User: What surface does this 69-residue minibinder cover on its target, a lysozyme inhibitor LprI-like N-terminal domain-containing protein from Roseobacteraceae?

Target: MLMRWLGGKMDVSRVKRTVLPFDKRTKKIRMVGLACLAAPALLLADPARAACSDAATTVEMRECRGEEYEAADAELNAVYGQLKAAASDDVMAQVRTAQRAWIPFRDAACLAEAAPYEGGSIQPLIHVSCLTRLTQRRSEDLRALLPN

Starting binder: QEYESEEEFLRESDRIAREFLAYLERTGQEDEAAYVRFMLAAVAKTPSPDIKRNKFLSIGRYRELVLDQ

Here is the predicted structure of the unmutated complex.
């Protein structure tokens, strides 16, 4: 029963060991199955985003936006793994250096974006949406570095 | 690695992040330690498991980059 998998993100071999050990939860990414319903025909749309359009409460919306961030992170990790497998050692050294600076930058930038809403229930939504957006954009930038 | 609950996952994530912080402090990597301290403080300020999980994901990716030579 090899279950497992969703496999599209399997290739960064250290993900299961070095990401805080949450990989088993991949079976639970179905966000109540709504993401599954959207997946085959809506590759152009973020499946977690489609699920968020159905969120009925603030808590559901916040949890769903967090799952969008998890999906964006998984995509960035996949692109990083593709670079590690295909790019020269020199390119990869620069990418690693850039990513070490970028993660703290993203987190600080998103706190700044959310700061006007501090204390309110919308603040966590703004924050995690910013994380998702910047992470998706970073994936696009890194993907452009893949060799032709 | 399997976890039986979200609470177990969060507990283990905190342990791993604090071990990483101790390593950074021990090796004199102060800028990196400052980031991890800031993020752990942010985790502690929220009761929300989903927000904690997202922050631990960020810490975990950072840890991978720092430990990957």
């Amino acid at each position: 029963m090899l279950m497992r998998w969703l496999g599209g993100k399997m290739d960064v071999s250290r993900v299961k060991r070095t990401v805080l050990p949450f990989d088993k939860r991949t079976k639970k990414i179905r966000m109540v199955g709504l993401a599954c319903l959207a997946a085959p025909a809506l590759l152009l749309a973020d499946p977690a985003r489609a699920a968020c359009s159905d969120a009925a409460t603030t808590v559901e919306m916040r949890e769903c936006r967090g799952e969008e961030y998890e999906a964006a992170d998984a995509e960035l990790n996949a692109v990083y793994g593709q670079l590690k497998a295909a790019a020269s050692d020199d390119v990869m050294a620069q990418v690693r250096t850039a990513q070490r600076a970028w993660i703290p930058f993203r987190d600080a930038a998103c706190l700044a974006e959310a700061a006007p809403y501090e204390g309110g229930s919308i603040q966590p939504l703004i924050h995690v949406s910013c994380l998702t957006r910047l992470t998706q954009r970073r994936s696009e930038d890194l993907r452009a570095l893949l060799p032709n | 690695q399997e976890y039986e609950s979200e609470e177990e996952f969060l507990r283990e994530s905190d342990r791993i992040a604090r071990e990483f912080l101790a390593y950074l402090e021990r090796t004199g990597q102060e800028d990196e330690a400052a980031y991890v301290r800031f993020m752990l403080a942010a985790v502690a300020k929220t009761p929300s498991p989903d927000i904690k999980r997202n922050k631990f994901l960020s810490i975990g990716r950072y840890r991978e980059l720092v430990l990957d030579q």

Model: It covers a mostly helical face, where charged target residues such as R62, D73, R100 and D107 surround Y69 and I103. The binder's third helix makes most of the contacts. All structures and outcomes here come from computation and remain unverified by experiment.

User: Binder D50, in helix 3, forms a salt bridge with target R62 and lies against E63. Would a D50E mutant lose grip in the model?

Model: Yes, its predicted grip loosens. The bridge disappears, as does binder I51's contact with R62, while E63's like charge stays close. The longer side chain probably misplaces the carboxylate.

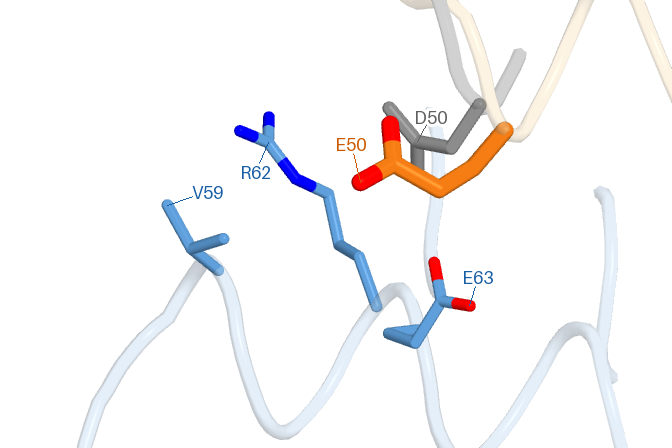
D50E near target R62 and E63, with the old side chain gray, the new one orange and target residues blue. Dashes in these pictures mark polar contacts in a single prediction; the text follows the consensus of the predictions, so the two can differ.

User: Binder Q29, in a loop, only grazes target R100. Could Q29M weaken the predicted interaction?

Model: Unlikely; it should stay similar. Methionine also just brushes R100, and losing binder Y62's contact there has little apparent cost.

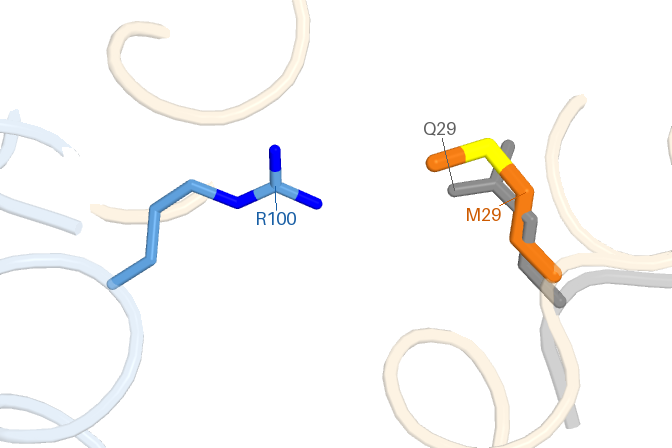
Q29M beside target R100.

User: In helix 3, binder L57 rests on target Y69, E70 and D73. Is L57Q predicted to bind less or more avidly?

Model: Far less avidly. Glutamine hardly reaches Y69 and E70, and binder R61 stops packing against D73. A polar amide probably cannot replace leucine's nonpolar surface.

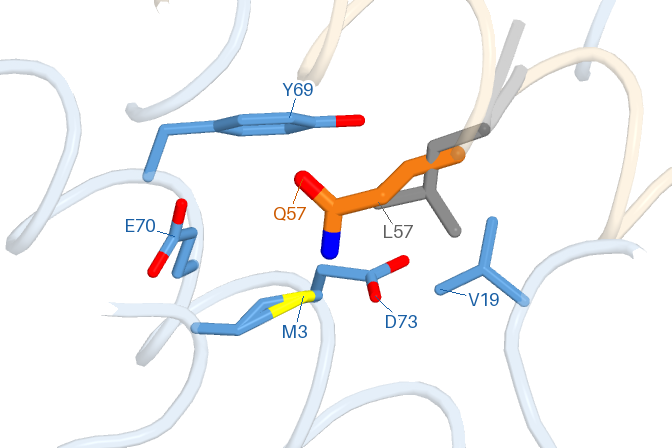
L57Q with target Y69, E70 and D73.

User: Binder E2, in the opening loop, pairs with target K24. Would E2N lose grip?

Model: No, its modelled grip stays about the same. Asparagine makes no lasting contact, suggesting that this peripheral salt bridge contributes little.

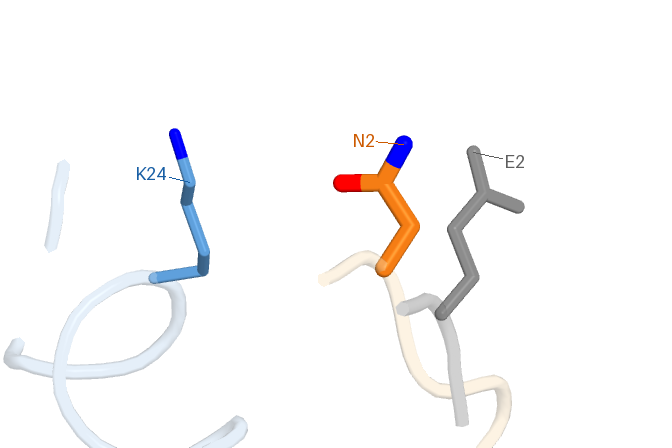
E2N near target K24.

User: Binder R61, in helix 3, forms a salt bridge with target D73 and a hydrogen bond with N77. Could R61Q weaken the interaction?

Model: Yes, it is predicted to weaken greatly, and the mutant has no reliable placement on the target. Glutamine presumably lacks the charge and reach to serve both partners.

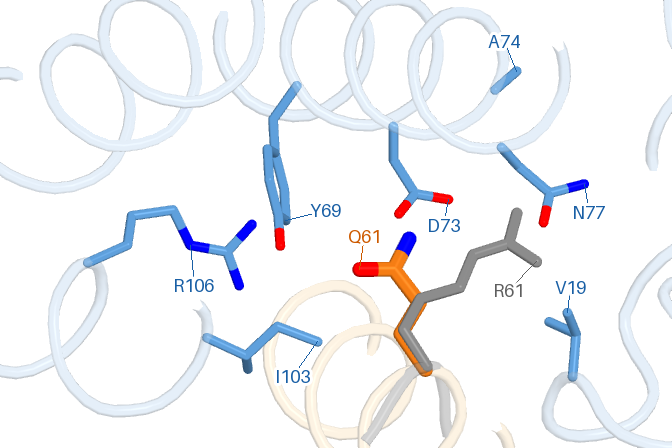
R61Q laid onto the earlier design's pose, with target D73 and N77.

User: What about L57Y, replacing the binder leucine that lies on target Y69, E70 and D73? Less or more avid?

Model: Far less avid, by prediction, with no trustworthy binding arrangement. The ring may be too bulky. Together with L57Q, this suggests a preference for a medium-sized aliphatic side chain.

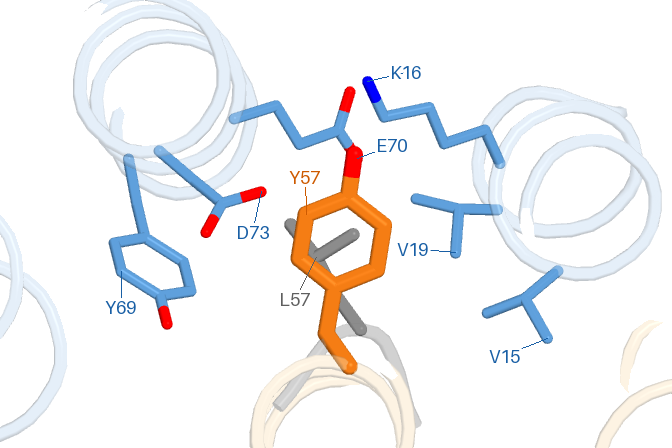
L57Y with target Y69, E70 and D73.

User: Binder E32, in helix 2, makes a salt bridge to target R100. Would E32D lose grip?

Model: No, the computed grip is essentially unchanged. Aspartate keeps the bridge, perhaps because the flexible arginine accommodates either length.

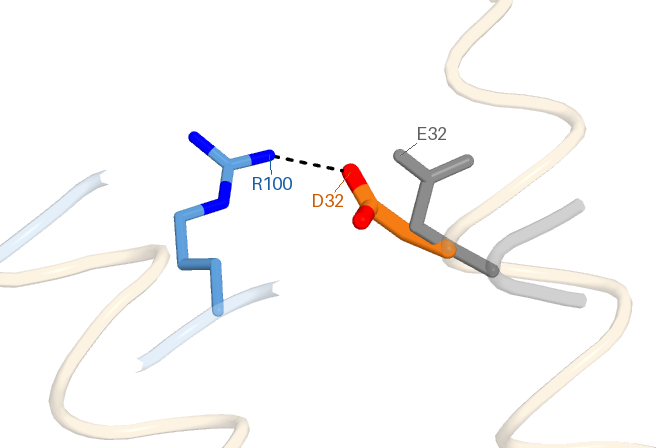
E32D beside target R100.

User: Binder E64, in helix 3, skims target V15, V19 and N77. Could E64L weaken the interaction?

Model: Unlikely; it is expected to stay similar. Leucine finds no stable partner. Binder Q29 gains a hydrogen bond to R100 while R61 loses packing on D73, changes that may offset each other.

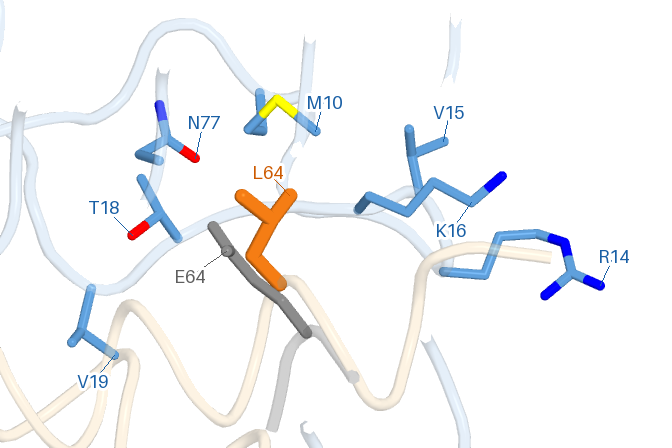
E64L near target V15, V19 and N77.

User: Binder N54, in helix 3, sits against target Y69. Does N54Y bind less or more avidly than the best design so far, still the starting sequence?

Model: More avidly, in the prediction, so N54Y is carried forward. Tyrosine contacts target G66 and V128 as well as Y69, probably filling space that asparagine leaves open. The binder shifts and trades some contacts, with its F38 reaching target A108 and its S58 gaining a hydrogen bond to D107.

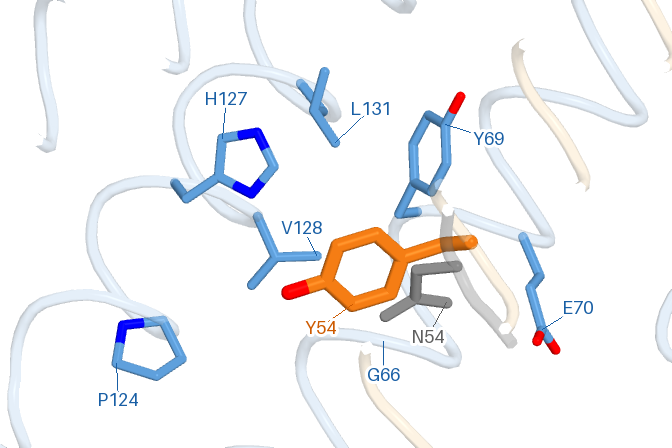
N54Y with target G66, Y69 and V128.

User: In that design, binder E2 has no persistent target contact. Would adding E2K loosen the grip?

Model: No, the predicted grip stays about the same. Lysine finds no steady partner either, which probably explains why reversing the charge matters little.

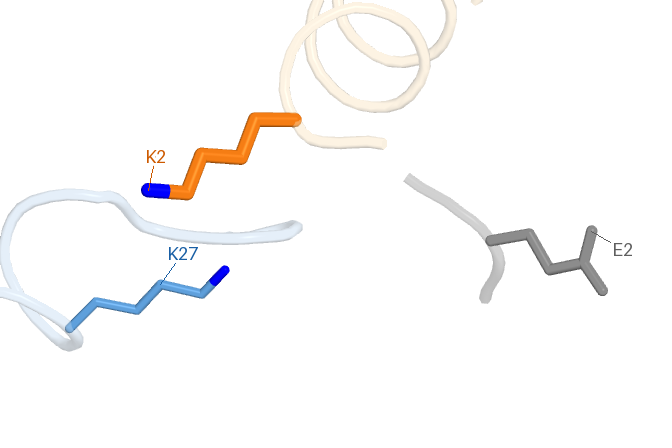
E2K near target K27, with the old binder laid onto the new pose.

User: Binder R53, in helix 3, forms a salt bridge with target E70. Could R53N weaken the interaction?

Model: Yes, it likely weakens it severely, leaving no dependable modelled pose. Short, neutral asparagine cannot make that bridge, which may be part of the reason.

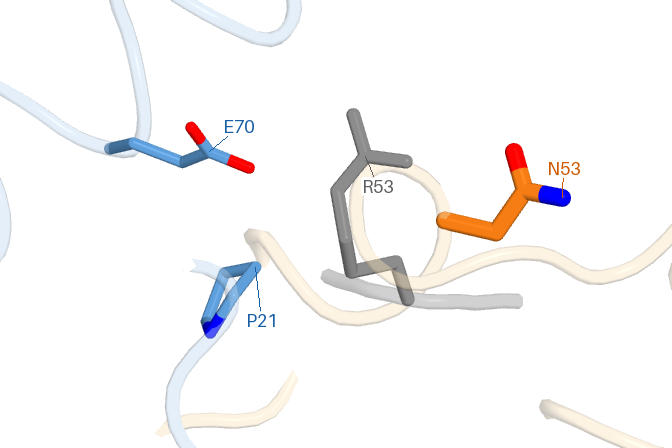
R53N laid onto the earlier design's pose, with target P21 and E70.

User: Binder R61 still engages target D73 and N77. Is R61Y less or more avid than the best design so far?

Model: Much less avid, as computed, and its position on the target is uncertain. Tyrosine is large but uncharged, so both R61 mutants point to a need for positive charge opposite D73.

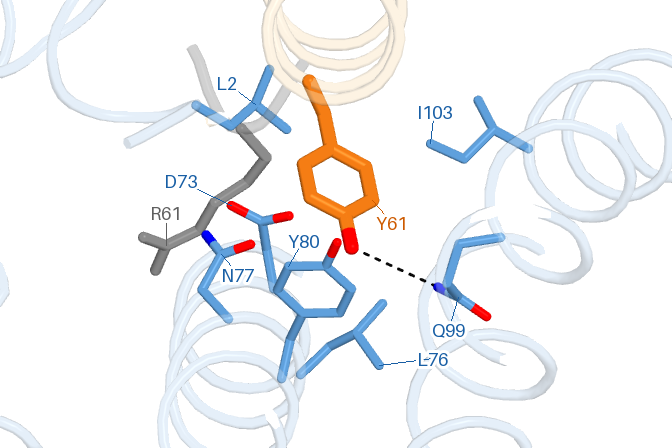
R61Y with target D73 and N77.

User: Binder S58, in helix 3, hydrogen-bonds to target Y69, R106 and D107. Would S58H lose grip?

Model: Yes, its predicted grip loosens sharply, and no convincing pose emerges. Histidine can form hydrogen bonds, but its ring probably crowds a space suited to serine's small hydroxyl.

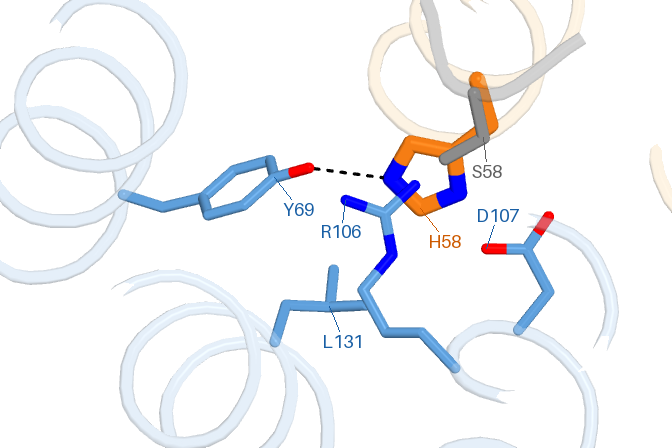
S58H with target Y69, R106 and D107.

User: Binder K55, in helix 3, leans on target H127. Could K55I weaken the interaction?

Model: Unlikely; it is predicted to strengthen it greatly, and K55I joins N54Y in the best design so far. Isoleucine itself only grazes target L111, but the binder resettles, with its M39 against L111 and its I51 against Q123 and H127. Removing a charge beside this nonpolar patch may allow a closer fit. Some contacts go, including the R53 bridge to E70, so that bridge alone may not explain the R53N result.

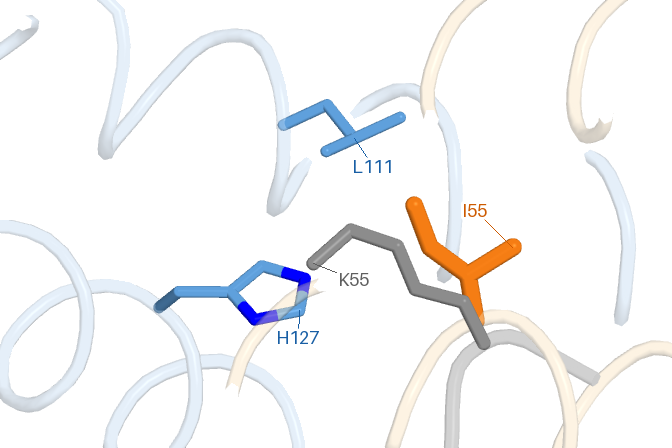
K55I with target L111 and H127.

User: Binder Y23, in helix 1, has no regular contact with the target. Is Y23D less or more avid than that double mutant?

Model: About equally avid, in the model. Aspartate also stays clear of the target. Binder E32 loses its bridge to R100, perhaps compensated by a new backbone hydrogen bond between binder L65 and that arginine.

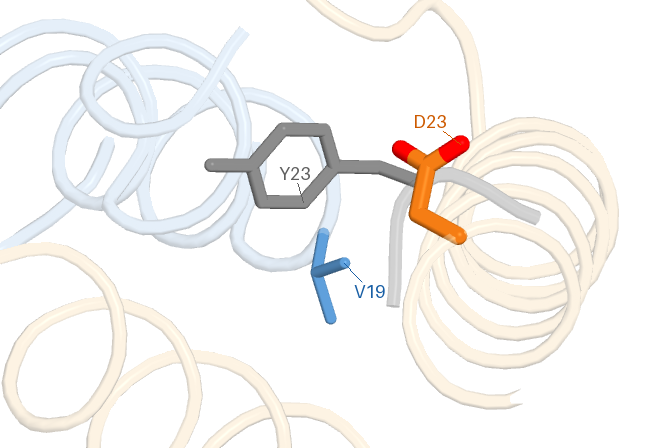
Y23D near target V19.

User: Binder S58 now hydrogen-bonds to target R106 and D107. Would S58L lose grip?

Model: Yes, its expected grip loosens. Leucine packs against D107 and L131 but cannot make serine's side-chain hydrogen bonds. Despite a few gains elsewhere, binder M39 loses contact with L111 and R61 stops packing on N77. As with histidine, extra bulk seems unwelcome.

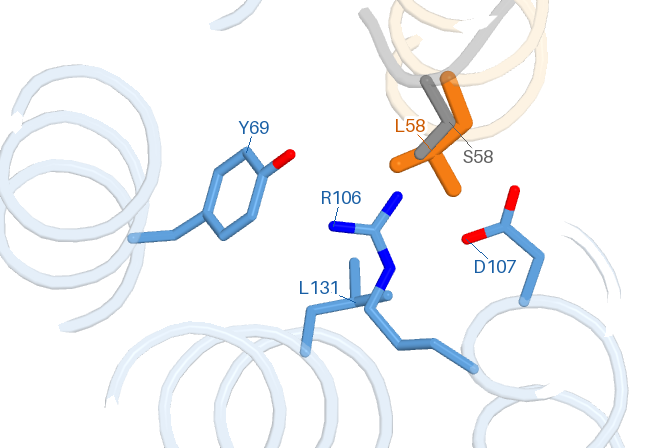
S58L with target R106, D107 and L131.

User: Which design is best overall?

Model: The one carrying N54Y and K55I. It is predicted to bind far better than the start, with a confidently modelled interface.

Its sequence is: QEYESEEEFLRESDRIAREFLAYLERTGQEDEAAYVRFMLAAVAKTPSPDIKRYIFLSIGRYRELVLDQ

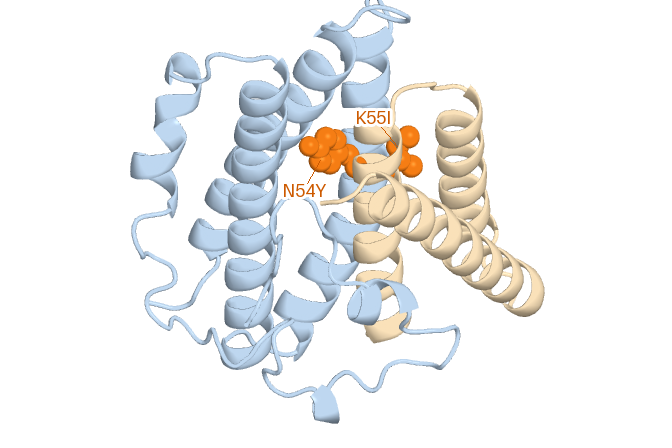
The final complex, with the target pale blue, the binder pale orange and the side chains that differ from the start as orange spheres.

User: What does this target want from a binder?

Model: The predictions favor an interface carried by helix 3. They favor an aromatic side chain at binder position 54, against target Y69, H127, V128 and L131, and a nonpolar one at 55, beside the contacts that binder F38 and M39 make with L111. Position 57 does best with leucine, although its partner in the final model is target W5.

Among polar binder residues, they favor a short acid at 50 for target R62, a small hydroxyl at 58 for R106 and D107, and arginine at 61 for D73. Arginine is also preferred at 53, for less certain reasons. Binder Y35, Y62 and L65 cover the stretch from target Q99 to D107, but no mutation tests them. Positions 2, 23, 29, 32 and 64 tolerate the changes tried.

The predictions argue against lengthening D50, replacing R53 or R61 with neutral residues, making L57 polar or aromatic, and enlarging S58.